# Design review: a minibinder against a Parazoarcus communis antitoxin protein

The target is the antitoxin Xre/MbcA/ParS-like toxin-binding domain-containing protein from Parazoarcus communis.

Target sequence: MCLRDTAAMKLTRRRAMDCETLPDFSRLSEDERASYIDELAHDVWSDSDAAVQYLTTPSKHFGGVSPVDISRSSDGASKVCIQLFRLYYGIFQ

Starting binder, 79 residues: NSEEDREELLRMFRINREKAMRIIKEMGPSDDEVREAREYLEKAIKELIGSGMSPEEIREEYRKIIMDVLLKILLSDNN

Co-folded model of the target and the binder:
Amino acid sequence: MCLRDTAAMKLTRRRAMDCETLPDFSRLSEDERASYIDELAHDVWSDSDAAVQYLTTPSKHFGGVSPVDISRSSDGASKVCIQLFRLYYGIFQ
Amino acid sequence: NSEEDREELLRMFRINREKAMRIIKEMGPSDDEVREAREYLEKAIKELIGSGMSPEEIREEYRKIIMDVLLKILLSDNN
Repeated sequence: MCLRDTAAMKLTRRRAMDCETLPDFSRLSEDERASYIDELAHDVWSDSDAAVQYLTTPSKHFGGVSPVDISRSSDGASKVCIQLFRLYYGIFQ
Repeated sequence: NSEEDREELLRMFRINREKAMRIIKEMGPSDDEVREAREYLEKAIKELIGSGMSPEEIREEYRKIIMDVLLKILLSDNN
């Protein structure tokens, strides 16, 4: 089922910024989703402090839940990933 | 050649700035915040052009600056 998305995305494969396609988060564990979103946020935002601030701040775009917390579910991880793609690729592409 | 590179960089920055401003306005900040964001971005490219960095370094730095502005607006919108 999962091709390479689980371990390869977490370890050595392309950062999400290098790939514009949404991973199939339903094939990932909670830890793998968290790692992917953490890496993506660190690629999108200017530095680690900015990424952490984004990840941990409750957001009305996510019903009052922080990006890191909503990313525990497959649907939540998808929403966070889509937001980050829209912000970054909506400007620099 | 280097004048053409600088003008192309400025053109790209203006395009990116306007796309960012559209996203910022959709976030619903005050008129003052929109104006301050635009002024900040306009000033930033002038400083980068004068910094002695290569065009590629300038592109990367203004991407970071734009994203910092977006983050500030996004986080304040959560109030």

The site combines a hydrophobic surface, formed by target W45, Y54, L87, I91 and F92, with polar loop residues at S46 and from T57 to K60. Binder helix 1 meets target I91 and its neighbours through N16, K19, A20 and I23. Helix 3 supplies the rest of the interface, running from R63 against target F92, through M67 and L71 against target W45, to N78 at the target's P58 and S59.

All structures and binding changes described here are computational predictions, not experimental observations.

## 1. A20L and I23A

Judged against the starting design, A20L with I23A confers greatly diminished predicted binding. Originally, binder A20 rests against target I91, and I23 against target L87 and I91. The mutant cannot be placed reliably on the target, so its contacts are unknown. Leucine may crowd I91 while alanine leaves a gap beside it, but the two effects cannot be separated. Neither mutation is kept.

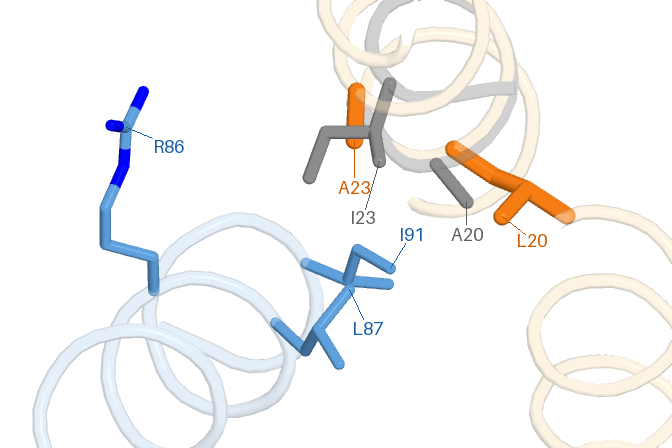
Binder mutations A20L and I23A beside target R86, L87 and I91, with old side chains in gray, new ones in orange and target residues in blue. These views use one predicted model apiece and draw its polar contacts as dashes; the discussion ignores those that don't recur across predictions.

## 2. A20S and M67E

Following A20S and M67E, the target is expected to be bound far more weakly than by the starting design. Binder S20 still touches target I91. E67 retains methionine's contacts with target W45 and F92 and adds hydrogen bonds to target S46, but binder N16, K19 and K64 lose their packing.

A plausible reading is that the new bonds do not repay the cost of taking a carboxylate out of water and setting it between aromatic rings. The more polar serine may contribute too, and both mutations are dropped.

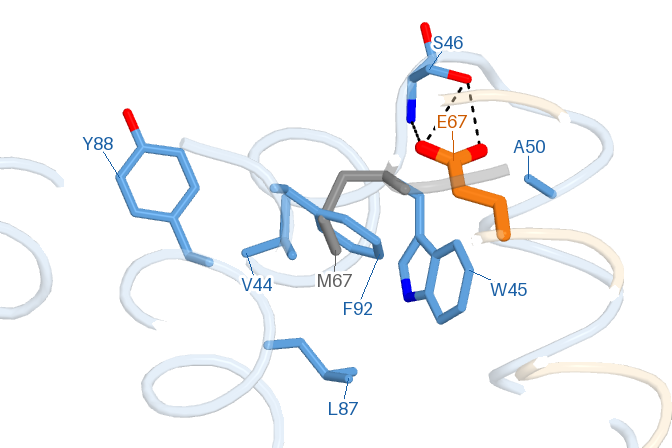
Binder M67E with nearby target residues, including W45, S46 and F92.

## 3. N16F

Evaluated against the starting design, N16F helps predicted binding. In binder helix 1, N16 touches only target F92, whereas F16 lies against both I91 and F92. The aromatic ring probably covers this hydrophobic pair better than a small polar amide can. N16F is carried forward, and this mutant becomes the best design so far.

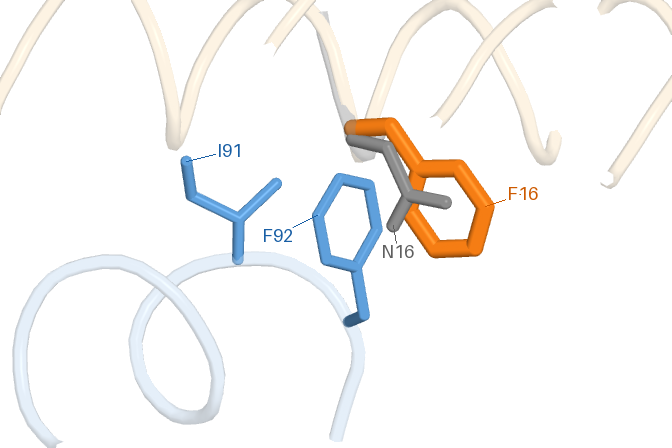
Binder N16F beside target I91 and F92.

## 4. D77E

The D77E mutant keeps about the same predicted affinity as the best design so far. In the N16F design, binder D77 sits near the end of helix 3 and only grazes target K60 and H61. E77 makes no lasting contact. Lengthening an acidic side chain at this fringe seems to matter little, and the mutation is not adopted.

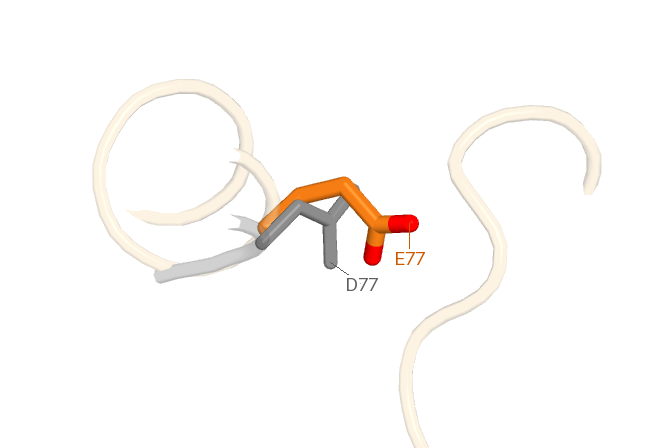
Binder D77E, with the old binder laid onto the new pose and no target residue near enough to draw.

## 5. K19F and D68A

The binder with K19F and D68A is predicted to bind much less avidly than the best design so far. Beforehand, binder K19 lies against target I91 and hydrogen-bonds to the backbone of target Q93, while binder D68 hydrogen-bonds to target S46. The mutant has no dependable bound arrangement.

Neither new side chain can form such bonds, so each helix may lose a polar anchor. This pair alone does not show which mutation is responsible, and neither is retained.

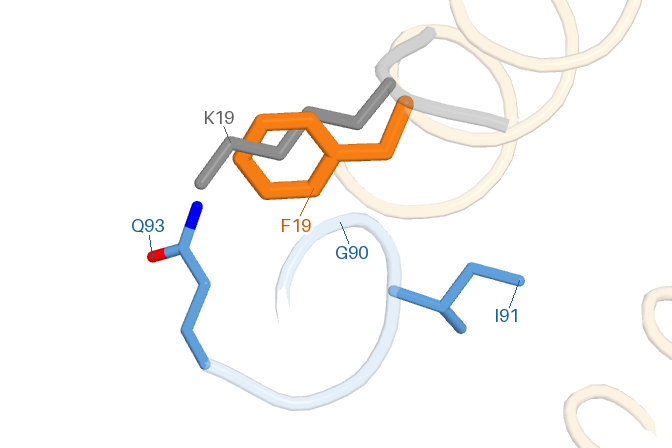
Binder K19F near target G90, I91 and Q93.

## 6. K64Y and L70H

Compared with the best design so far, K64Y with L70H confers sharply diminished binding in the model. Binder Y64 touches target S46, as the lysine does. Further along helix 3, L70 only brushes target W45, L87 and I91, whereas H70 sits against L87 and I91.

Closer contact need not be favorable: histidine may be bringing polar nitrogens to side chains that offer no hydrogen-bond partner. The tyrosine's share is unknown, and both mutations are set aside.

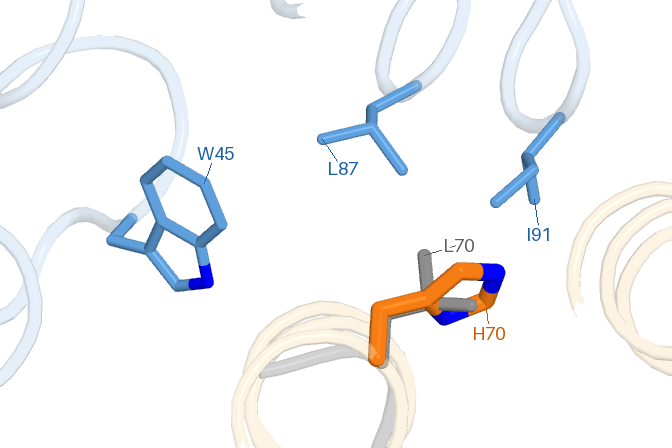
Binder L70H beside target W45, L87 and I91.

## 7. N78F

Assessed against the best design so far, N78F hurts computed binding. At the end of helix 3, binder N78 hydrogen-bonds to the backbone of target P58 and K60 and touches S59. F78 spreads across target P58, S59, K60 and G64 without those bonds. Elsewhere, binder I23 loses target L87, and binder K64 and D68 lose target S46.

The exposed backbone of this loop appears to suit an amide better than a broad nonpolar ring. N78 stays.

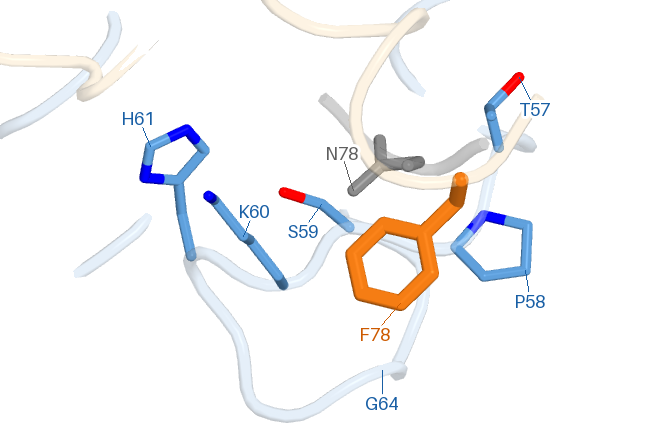
Binder N78F along target T57 to H61 and G64.

## 8. L75F

The L75F mutant loses a great deal of predicted affinity relative to the best design so far. Both leucine and phenylalanine at this helix 3 position contact target Q53 and T57, so the ring finds no new partner. Meanwhile, binder K64 and D68 lose their hold on target S46, and binder I66 parts from target F92. The extra bulk may shift the helix enough to loosen contacts several turns away. L75 is retained.

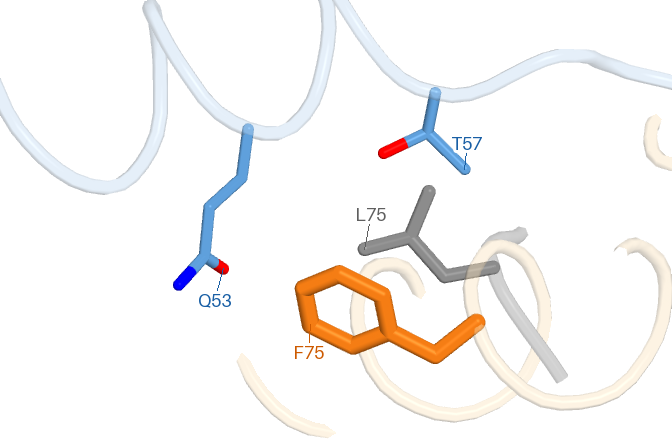
Binder L75F beside target Q53 and T57.

## 9. L71R

The binder with L71R is expected to bind less avidly than the best design so far. Binder L71, in helix 3, nestles among target W45, A50 and Y54. R71 keeps W45 and A50 and gains a hydrogen bond to target Q53, but gives up Y54. Arginine's aliphatic stem probably replaces leucine in part, while its charged tip is a poorer match for the aromatic pocket. The mutation is not carried forward.

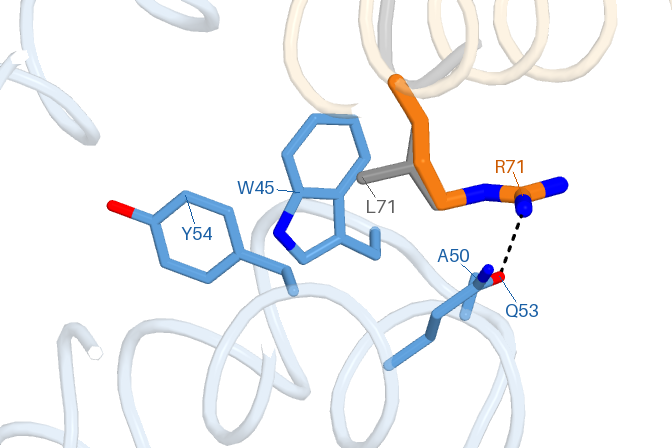
Binder L71R among target W45, A50, Q53 and Y54.

## 10. E26N and N78E

Judged against the best design so far, E26N with N78E confers much weaker predicted binding. In helix 1, binder E26 forms a salt bridge with target R86, whereas N26 has no persistent contact. Binder E78 touches target T57, P58 and S59 and bonds to the K60 backbone, but no longer to that of P58. Binder I23 also loses target G90, and binder K64 and D68 lose target S46.

Unlike asparagine, charged glutamate cannot donate a hydrogen bond to a backbone carbonyl. That change, the missing salt bridge or both could explain the decline. Neither mutation is kept.

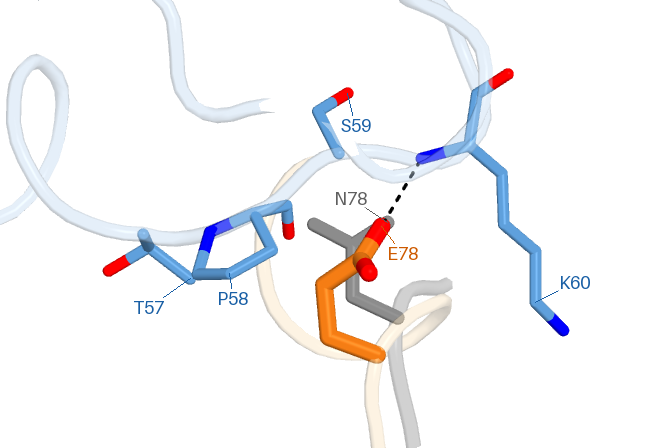
Binder N78E beside target T57, P58, S59 and K60.

## 11. K19F

Following K19F alone, the target is predicted to be bound far more poorly than by the best design so far. Binder K19 contacts target I91 and bonds to the Q93 backbone, while the F19 mutant yields no trustworthy complex. K19F is therefore enough to produce a large loss like that of mutant 5, although this does not show that D68A is harmless.

Lysine may suit this spot because it offers a nonpolar stem to I91 and a hydrogen-bond donor to the end of the target chain. K19 stays.

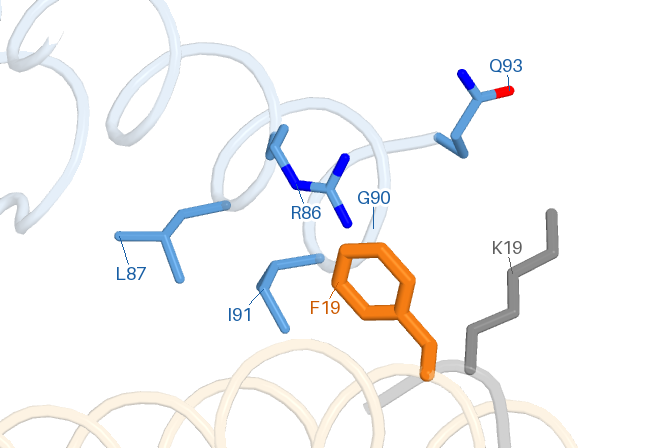
Binder K19F with target R86, L87, G90, I91 and Q93.

## 12. I23V and R63Y

Evaluated together, I23V and R63Y hurt modelled binding relative to the best design so far. Binder V23 keeps isoleucine's contacts with target L87, G90 and I91. Y63 keeps arginine's contacts with target Y88 and F92 and adds a hydrogen bond to the backbone of target V44.

However, binder A20 loses target I91, and binder I66 and M67 lose target F92. Looser hydrophobic packing may outweigh the new bond, and either mutation could cause it. Both are dropped.

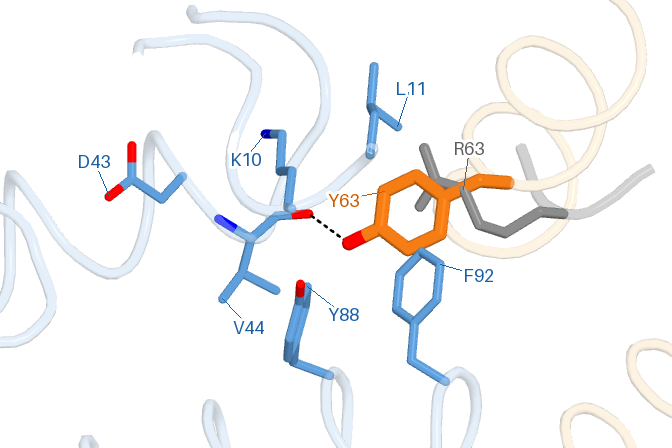
Binder R63Y with nearby target residues, including V44, Y88 and F92.

## 13. R63H and L71Y

The mutant with R63H and L71Y loses predicted affinity steeply against the best design so far. Before mutation, binder R63 lies against target Y88 and F92, and L71 against target W45, A50 and Y54. The mutant's placement is too uncertain to assign contacts. Tyrosine may be too large for the leucine's pocket, but an effect of the histidine cannot be excluded. Neither is adopted.

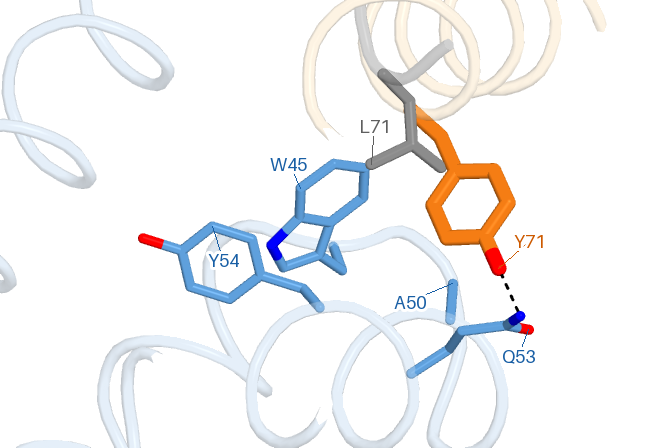
Binder L71Y near target W45, A50, Q53 and Y54.

## 14. L71N

The binder with L71N should, by the model's prediction, bind far less avidly than the best design so far. The leucine's packing against target W45, A50 and Y54 gives way to a complex that cannot be modelled reliably. Asparagine is branched like leucine but smaller and polar, which suggests that the pocket depends on nonpolar bulk. That would also fit the milder loss with arginine and its aliphatic stem. L71 remains.

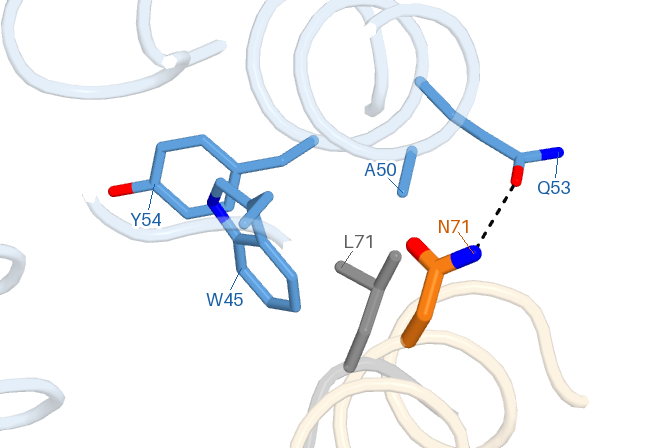
Binder L71N with target W45, A50, Q53 and Y54.

## 15. E3P and I23V

Set against the best design so far, E3P with I23V confers greatly reduced computed binding. Binder position 3 has no steady contact before or after, and V23 again preserves the contacts with target L87, G90 and I91. Binder L70 and L74 gain packing against target I91 and L87, respectively, while binder F16 loses I91, D68 its bond to S46, and N78 its packing against S59.

These shifts do not readily explain so large a loss. Proline could alter the start of helix 1, and valine could fill its space less well. Neither mutation is kept.

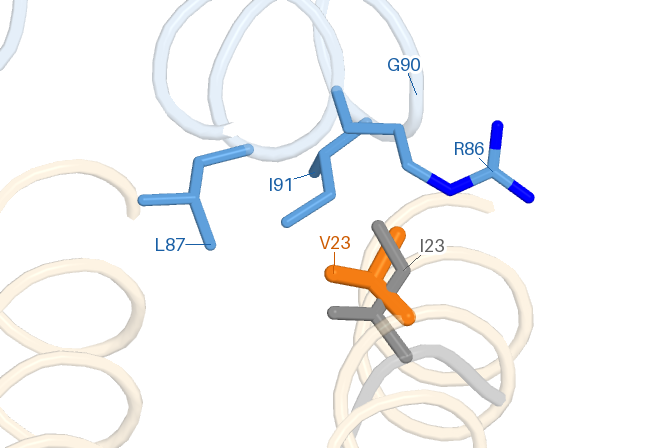
Binder I23V beside target R86, L87, G90 and I91.

## 16. R63K and D77V

Following R63K and D77V, the target is expected to be bound better than by the best design so far. Binder K63 retains arginine's contact with target F92 but not Y88. V77 has no stable contact, where D77 skims target K60 and H61. The salt bridge from binder E26 to target R86 disappears, as does the contact of binder L74 with target W45.

The contacts do not explain the gain, and neither mutation can be credited alone. Both are carried forward.

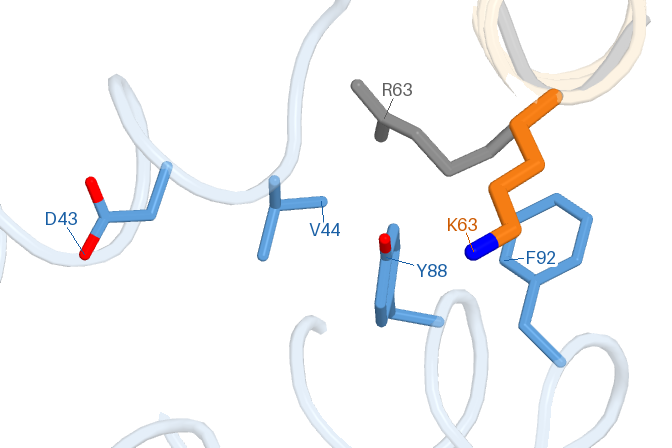
Binder R63K near target D43, V44, Y88 and F92.

## The final design

The best design overall carries N16F, R63K and D77V. It is predicted to bind far better than the starting design, and its interface is modelled with confidence.

Final sequence: NSEEDREELLRMFRIFREKAMRIIKEMGPSDDEVREAREYLEKAIKELIGSGMSPEEIREEYKKIIMDVLLKILLSVNN

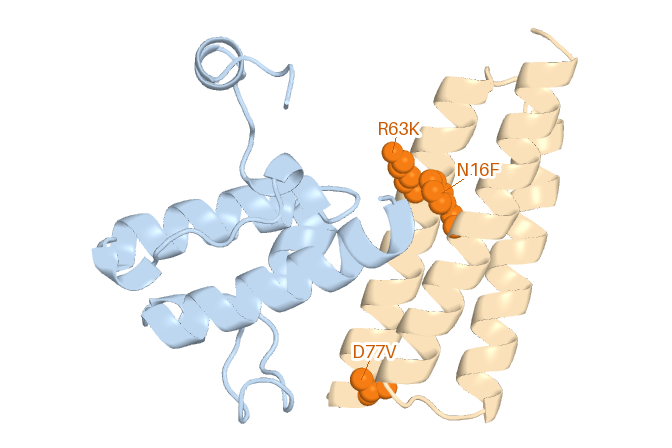
The whole final complex, with the target in pale blue, the binder in pale orange and the N16F, R63K and D77V side chains as orange spheres.

## What this target wants from a binder

The predictions favor close nonpolar cover of target L87, I91 and F92, supplied by binder F16, A20, I23, I66, M67 and L70. Phenylalanine at 16 is the only improvement traced to a single mutation. Further along helix 3, they favor leucine at 71, against target W45, A50 and Y54, and at 75, against target Q53 and T57. Binder L74 adds cover over target Y54.

At the edges, the predictions favor lysine at binder 19 and asparagine at 78, both able to donate hydrogen bonds. The bond from binder D68 to target S46 also looks worth preserving, since several weaker mutants lose it, though D68 is never mutated alone. Binder K63 and V77 are supported only as a pair.

The clearest things to avoid are arginine or asparagine at binder 71 and phenylalanine at 19, 75 or 78. Paired mutations argue more tentatively against polar residues at 20, 67 and 70, and against shortening I23. A new hydrogen bond is not enough to improve predicted binding in any mutant where existing packing is lost along with it.